# Changing a nanobody against a VapC family toxin

The target is a type II toxin-antitoxin system VapC family toxin: MEIEMVFLDSSFIISYINKRDNNHNLALKIMAKILSGNYGRICLSDYVFSECATIFFKIFKDIKKTEIICRKLKEDMSFYIDKDIFEETFEIFIEQKNTKLSFVDCSIITLMRKNNINYLATFDKDFNEIDGIKVVS

The starting nanobody, numbered sequentially along its chain, is: QVQLVESGGGLVQAGGSLRLSCAASGFTRGRRRMAWYRQAPGKEREWVAAISGSGSSTKYADSVKGRFTISRDNAKNTVYLQMNSLKPEDTAVYYCYVPSLKEYWGQGTQVTVSA

Predicted starting complex, target first:
């Protein structure tokens, strides 16, 4: 039996970690559902990590606290963007018409498709427009 | 309207060669990155090869390196997969693919390699 992975984007991770985030309680509930084994395990990329690290330092203004959070986040980092993933991501990014996905968001789409990952934990509603991605709720 | 049309599949004996073509039309932007995938019976679709929009960069799955060559003719908006030294395990339906928010797949062309 293949284990289902759940990709995490920056919006979800930030809400999960930041107790003052409007979606913090919802993020806790979603993470508990994921970790109960319904979805197997979580994953993220170096691009998502980079966004999170920058935002956590901006939010907390404390490099020591940011380090602790980032070291734990790195433990779940499963994917690095290589040139092939970058080039496919660029094609997806420049084709957008009715969505406002970031380049990082498009890299998530590329990685999920290449690795047969169907589930994404996100609060960005633009992902509802993307074929083959199921947003965990 | 976007179309990807594969051709060139068929039956070939092991050790033989085939050349697949994928003609692309209906895209508002030419010179698209294109890839070949394949799906054997009972297996998941797997990536085979990719080529950049300009044709200057190519990449191959380990299982086909040295035997398959991807190329393109941008004047015809067509990508080719030259398959040499074919093996029975290369038997599959071969699909061409253009990455986008809405995935574009061709209809597929059957390649059958007999022992």
């Amino acid at each position: 039996m293949e284990i289902e992975m759940v990709f995490l984007d920056s919006s979800f991770i930030i809400s999960y970690i930041n107790k003052r985030d409007n979606n913090h309680n919802l993020a806790l509930k979603i993470m508990a559902k994921i970790l109960s084994g319904n979805y197997g395990r979580i994953c993220l990329s170096d691009y998502v990590f980079s966004e999170c690290a920058t935002i956590f330092f901006k939010i907390f203004k404390d490099i020591k606290k940011t380090e602790i959070i980032c070291r734990k986040l790195k433990e779940d980092m499963s994917f690095y963007i290589d040139k092939d993933i970058f080039e496919e991501t660029f094609e997806i990014f420049i084709e957008q018409k009715n969505t406002k996905l970031s380049f990082v968001d498009c890299s998530i789409i590329t990685l999920m498709r290449k690795n047969n990952i169907n589930y994404l934990a996100t609060f960005d509603k633009d992902f509802n427009e993307i074929d083959g991605i199921k947003v965990v709720s | 309207q976007v179309q990807l049309v594969e051709s060139g599949g068929g039956l070939v004996q092991a050790g033989g060669s085939l050349r697949l073509s994928c003609a692309a039309s209906g895209f508002t932007r030419g010179r698209r990155r294109m890839a070949w995938y394949r799906q054997a019976p009972g297996k998941e679709r797997e990536w085979v090869a990719a080529i950049s929009g300009s044709g200057s960069s190519t990449k191959y799955a380990d299982s086909v390196k040295g035997r398959f060559t991807i190329s393109r003719d941008n004047a015809k908006n067509t990508v080719y997969l030259q398959m040499n030294s074919l093996k029975p395990e290369d038997t599959a339906v071969y699909y061409c693919y253009v990455p986008s928010l809405k995935e574009y797949w061709g209809q597929g062309t059957q390649v059958t390699v007999s022992a």

All structures and outcomes described here are computed predictions that have not been checked by measurement.

Trial 1. With K59Y, predicted affinity is much higher. In CDR2, the binder's K59 forms a salt bridge with target D82 and rests against D84. The tyrosine gives up that bridge and lies across target K83 and D84, suggesting that a broad ring suits this surface better than a flexible charge. New contacts also appear elsewhere, including a salt bridge from binder R29 to target E95. K59Y enters the parent sequence.

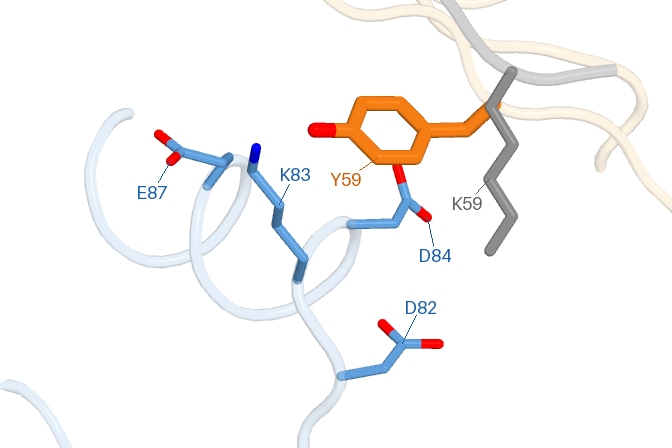
K59Y beside target D82, K83, D84 and E87, with the old side chain in gray, the new one in orange and target residues in blue. Throughout, dashed lines are the polar contacts of just the one model drawn; some don't hold up in repeat predictions, and the text doesn't count them.

Trial 2. The double change Y59K/K102Y scores far below the parent sequence and is dropped. It removes the ring lying on target K83 and D84, and puts a tyrosine in CDR3 where K102 only grazes target D131. The variant cannot be placed reliably on the target, so there are no new contacts to interpret, and the loss cannot be assigned to either change.

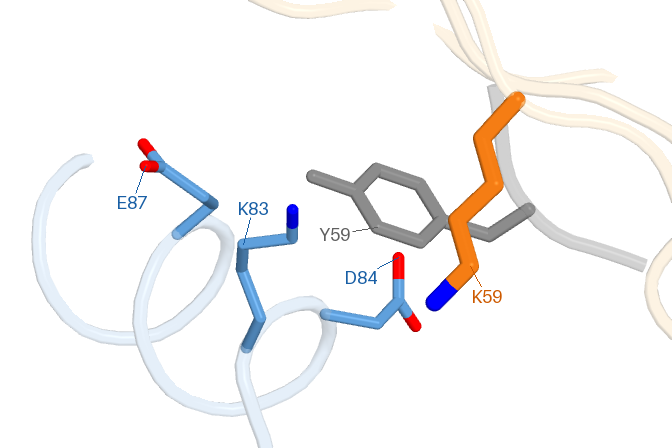
Y59K, shown with target K83, D84 and E87.

Trial 3. E103A makes the modelled interaction stronger. This CDR3 glutamate forms a salt bridge with target R113, but it also sits near the negative charge of target D131. Alanine hardly reaches either, while binder Y97 gains a hydrogen bond to target E88 and binder L101 meets target T99. Relief from repulsion may outweigh the lost bridge, so it pays to check all the neighbours of a charge. The parent sequence now carries K59Y/E103A.

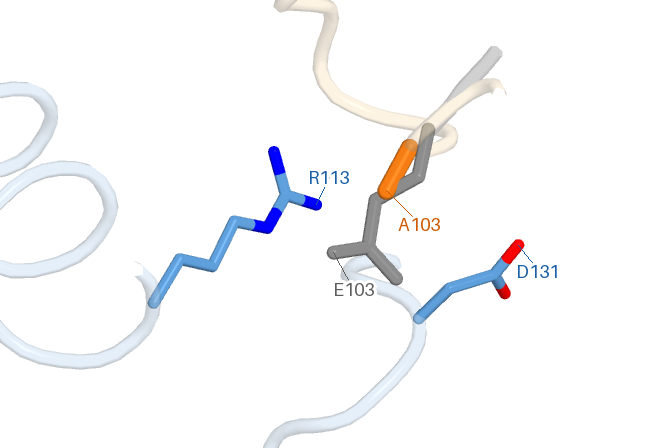
E103A next to target R113 and D131.

Trial 4. L101G is predicted to be very harmful. The binder's L101, in CDR3, nestles against target I92, Q96, T99 and I130, and its backbone hydrogen-bonds to target R113. Glycine has no side chain to fill that space and makes a loop more flexible. Either could explain the loss, although the variant's position is too uncertain to tell. Leucine stays.

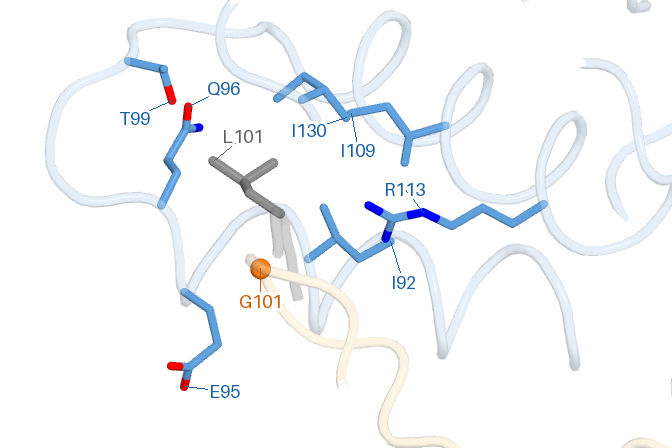
L101G laid onto the parent's pose, among target I92, E95, Q96, T99, I109, R113 and I130.

Trial 5. Predicted affinity is far lower with Y97R. The CDR3 tyrosine hydrogen-bonds to both target E88 and R113, which carry opposite charges. Arginine could in principle pair with the glutamate, but it would bring a positive charge close to R113. That explanation is tentative, since no dependable bound structure emerges. The parent sequence keeps Y97.

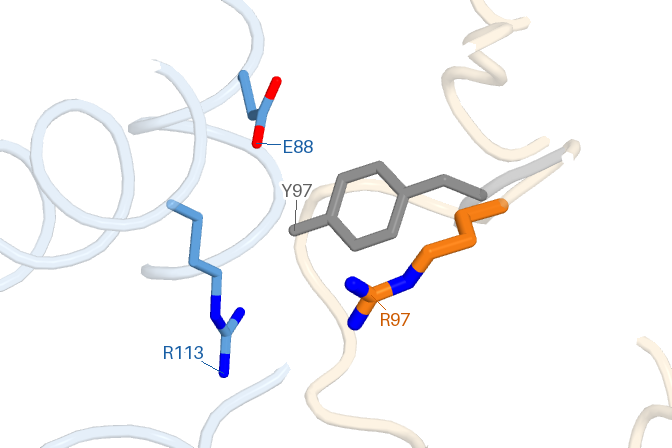
Y97R laid onto the parent's pose, with target E88 and R113.

Trial 6. R33Y/S52N scores above the parent sequence. In CDR1, Y33 replaces the arginine's salt bridge to target D84 with a hydrogen bond and still lies along target E87, E88 and E91. In CDR2, N52 brushes target E87, where serine had no lasting contact. Binder Y59 now also reaches E87, and binder L101 loses touch with target I92 but gains a backbone-to-backbone hydrogen bond with target D131. Position 33 is the more involved of the pair, yet neither change is tested alone. Both are carried forward with K59Y/E103A.

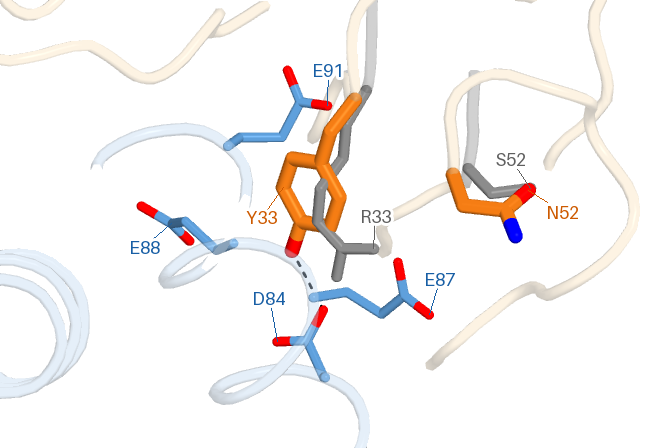
R33Y/S52N, shown with target D84, E87, E88 and E91.

Trial 7. The modelled interaction gets much weaker with Y97F/L101Y. Lacking the hydroxyl, binder F97 loses the hydrogen bonds to target E88 and R113. The larger Y101 spreads onto target I92, E95 and K97 and makes new hydrogen bonds, but the backbone link to target D131 disappears, as does the bond from binder Y33 to target D84. The missing hydroxyl, the added bulk or both may be responsible. Neither change is kept.

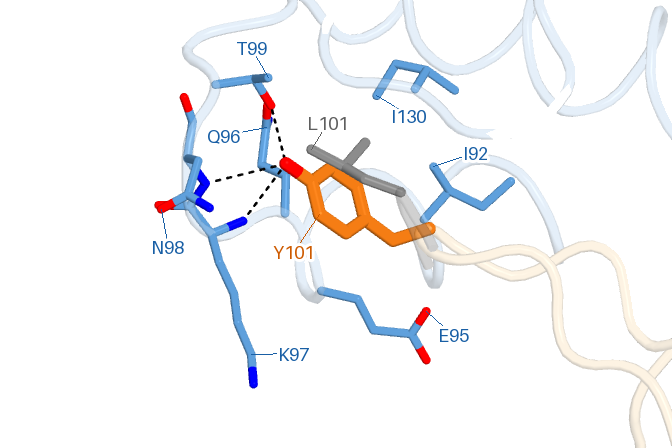
L101Y among target I92, E95, Q96, K97, N98, T99 and I130.

Trial 8. L101V is predicted to be harmless, though it brings no clear gain. The binder's valine still touches target Q96 and I130 and keeps the backbone hydrogen bond to R113, while losing the contacts with T99 and D131. Set beside glycine, this suggests that a modest branched, nonpolar side chain is enough here. The parent sequence retains leucine.

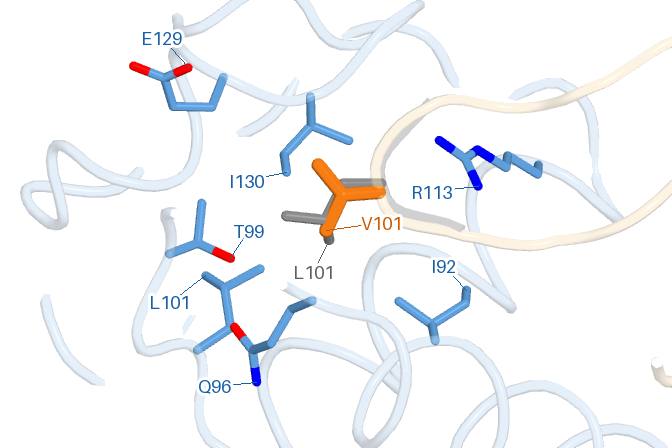
Binder L101V, with the target's I92, Q96, T99, L101, R113, E129 and I130.

Trial 9. A103N leaves predicted affinity much lower. In the present parent sequence, the backbone of A103 hydrogen-bonds to target D131. Asparagine instead leans on target R113 and hydrogen-bonds to it, and binder Y97 loses its hold on target E88. The new contact seems to come at the cost of a more valuable arrangement nearby, and alanine remains.

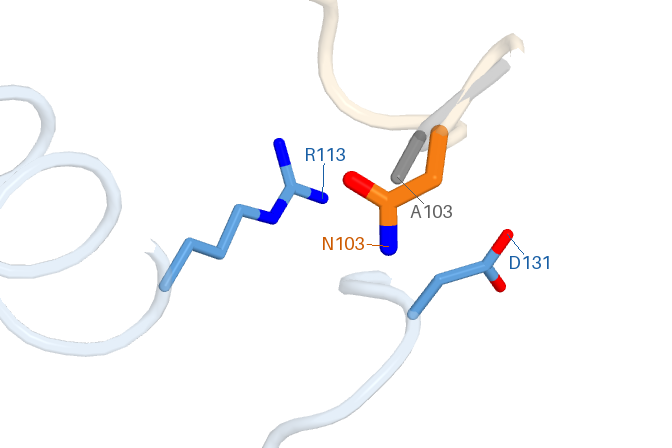
A103N beside target R113 and D131.

Trial 10. The charge reversal R32E scores far below the parent sequence. From CDR1, R32 forms salt bridges with target E91 and E95. Glutamate loses these and sets its own negative charge near E95, while the hydrogen bond from binder Y33 to target D84 also goes. Turning attraction into repulsion along this acidic helix is the likely cause. R32 is retained.

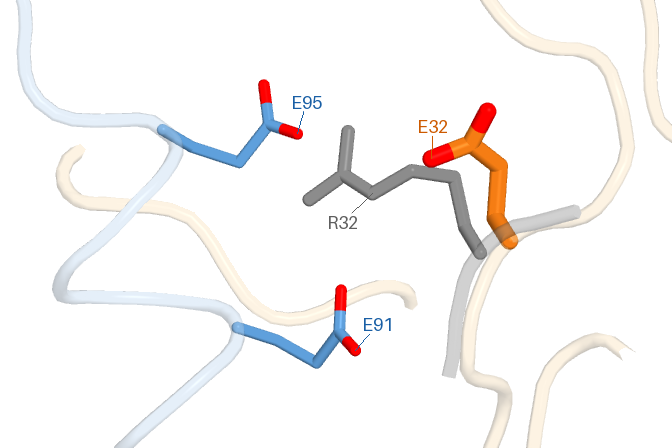
R32E, shown with target E91 and E95.

Trial 11. Y59K on its own makes the modelled interaction weaker. The binder's lysine recovers the salt bridge with target D82, but it no longer covers K83 and E87 and comes near the positive target K114. Framework residue W47 also loses contact with target D84. This agrees with the first trial: the ring's packing appears to be worth more than the bridge. Tyrosine stays.

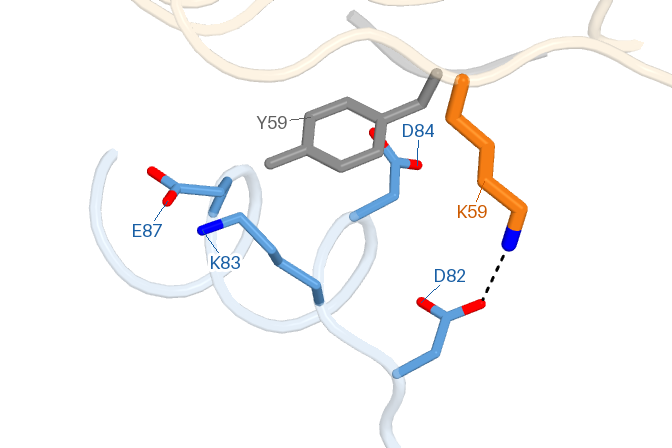
Y59K alongside target D82, K83, D84 and E87.

Trial 12. L101D/A103H is predicted to be strongly harmful and is discarded. Aspartate puts a charge where the binder's leucine meets target I130, not far from the acidic D131. Histidine adds bulk at binder position 103, where alanine has fared better than glutamate or asparagine. Both are plausible liabilities, but they are tested together, and the variant yields no trustworthy complex to inspect.

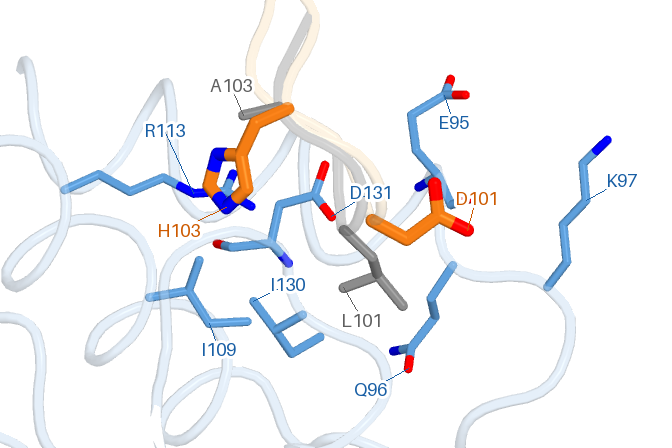
L101D/A103H laid onto the parent's pose, with target E95, Q96, K97, I109, R113, I130 and D131.

Trial 13. With L101I, predicted affinity is essentially unchanged. Like valine, isoleucine preserves contact with target Q96 and I130 and the backbone bond to R113. Binder residues 101 to 103 lose their contacts with target D131 at little apparent cost, so these are probably not essential. The parent sequence stays as it is.

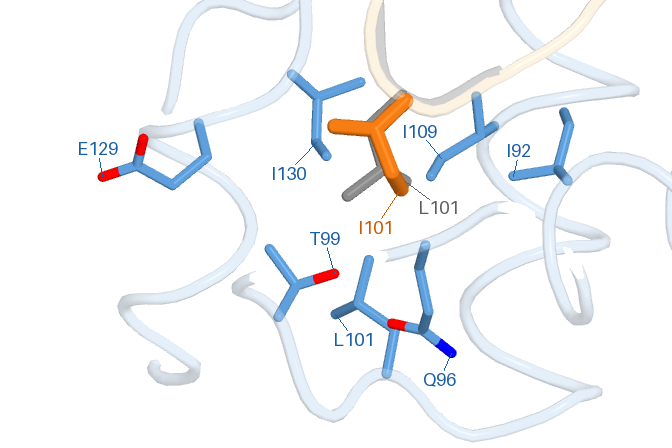
Binder L101I, with the target's I92, Q96, T99, L101, I109, E129 and I130.

Trial 14. L101P scores far below the parent sequence and is not kept. Proline is nonpolar too, but its ring restricts the backbone and removes the amide hydrogen. Because the binder's leucine uses its backbone to bond with target R113 and D131, a distorted loop is a reasonable guess, though the modelled placement is too uncertain to confirm it.

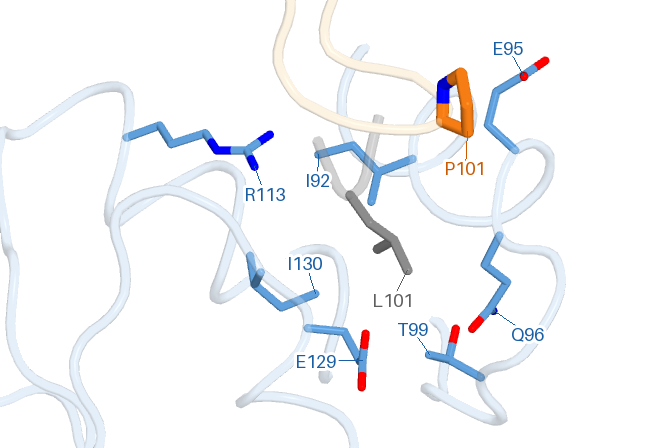
L101P laid onto the parent's pose, among target I92, E95, Q96, T99, R113, E129 and I130.

Trial 15. Under R29H/Y59D, the modelled interaction gets far weaker. In CDR1, H29 offers only a hydrogen bond to target E95, where arginine formed salt bridges with E91 and E95. In CDR2, D59 loses the ring's contacts with target K83 and E87 and places a negative charge against D84. Each change looks ill suited to an acidic surface, but their shares of the loss are unknown. Both are dropped.

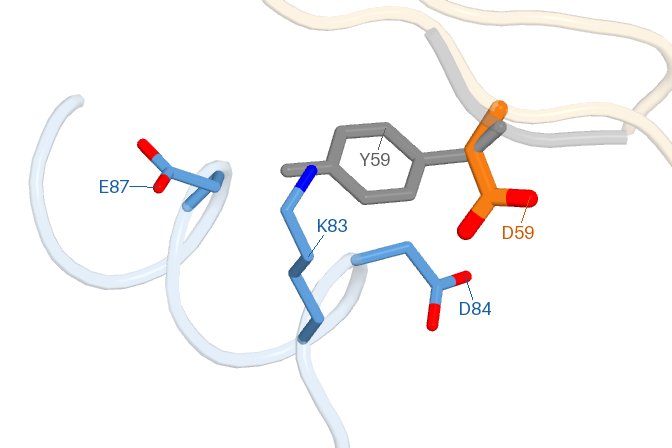
Y59D next to target K83, D84 and E87.

Trial 16. Predicted affinity is much lower with S100I. This CDR3 position keeps its backbone hydrogen bond to target R113, and isoleucine adds contact with target E95. However, binder R32 loses its salt bridge to target E91, binder Y97 no longer rests against target E88, and the hydrogen bond from binder Y33 moves to the backbone of target D84. The bulkier side chain may push the neighbouring contacts out of register. Serine stays.

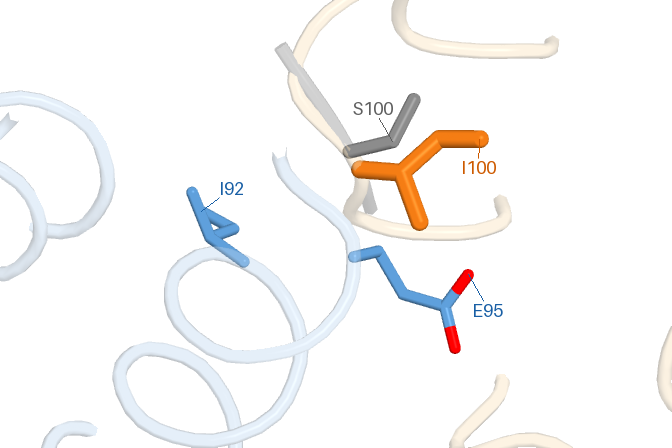
S100I, shown with target I92 and E95.

The best design overall is the one from trial 6. It carries R33Y/S52N/K59Y/E103A, scores far above the starting nanobody and has a confidently modelled interface.

Its sequence is: QVQLVESGGGLVQAGGSLRLSCAASGFTRGRRYMAWYRQAPGKEREWVAAINGSGSSTYYADSVKGRFTISRDNAKNTVYLQMNSLKPEDTAVYYCYVPSLKAYWGQGTQVTVSA

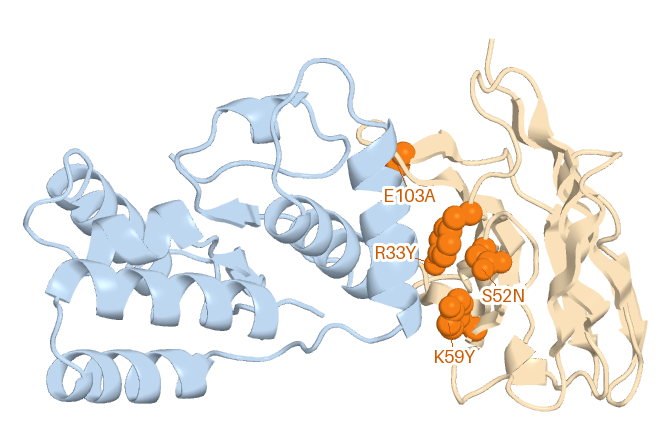
The whole final complex, with the target in pale blue, the binder in pale orange and the side chains that differ from the start as orange spheres.

Against this target, the predictions favor positive charge facing target E91 and E95, supplied by binder R32 and probably R29. Along target K83, D84, E87 and E88, they favor tyrosines: Y59 for packing, Y97 for hydrogen bonds to both target E88 and R113, and probably Y33, which is tested only together with N52. In CDR3, where the binder's backbone meets target R113 and D131, they favor small side chains at positions 100 and 103, and leucine, isoleucine or valine at 101 against target Q96 and I130.

The changes to avoid, by the same predictions, are acidic binder residues near target E95, D131 and probably D84, along with arginine at binder position 97, glycine or proline at 101, and extra bulk at 100 or 103. A new salt bridge or hydrogen bond should always be weighed against the contacts it displaces.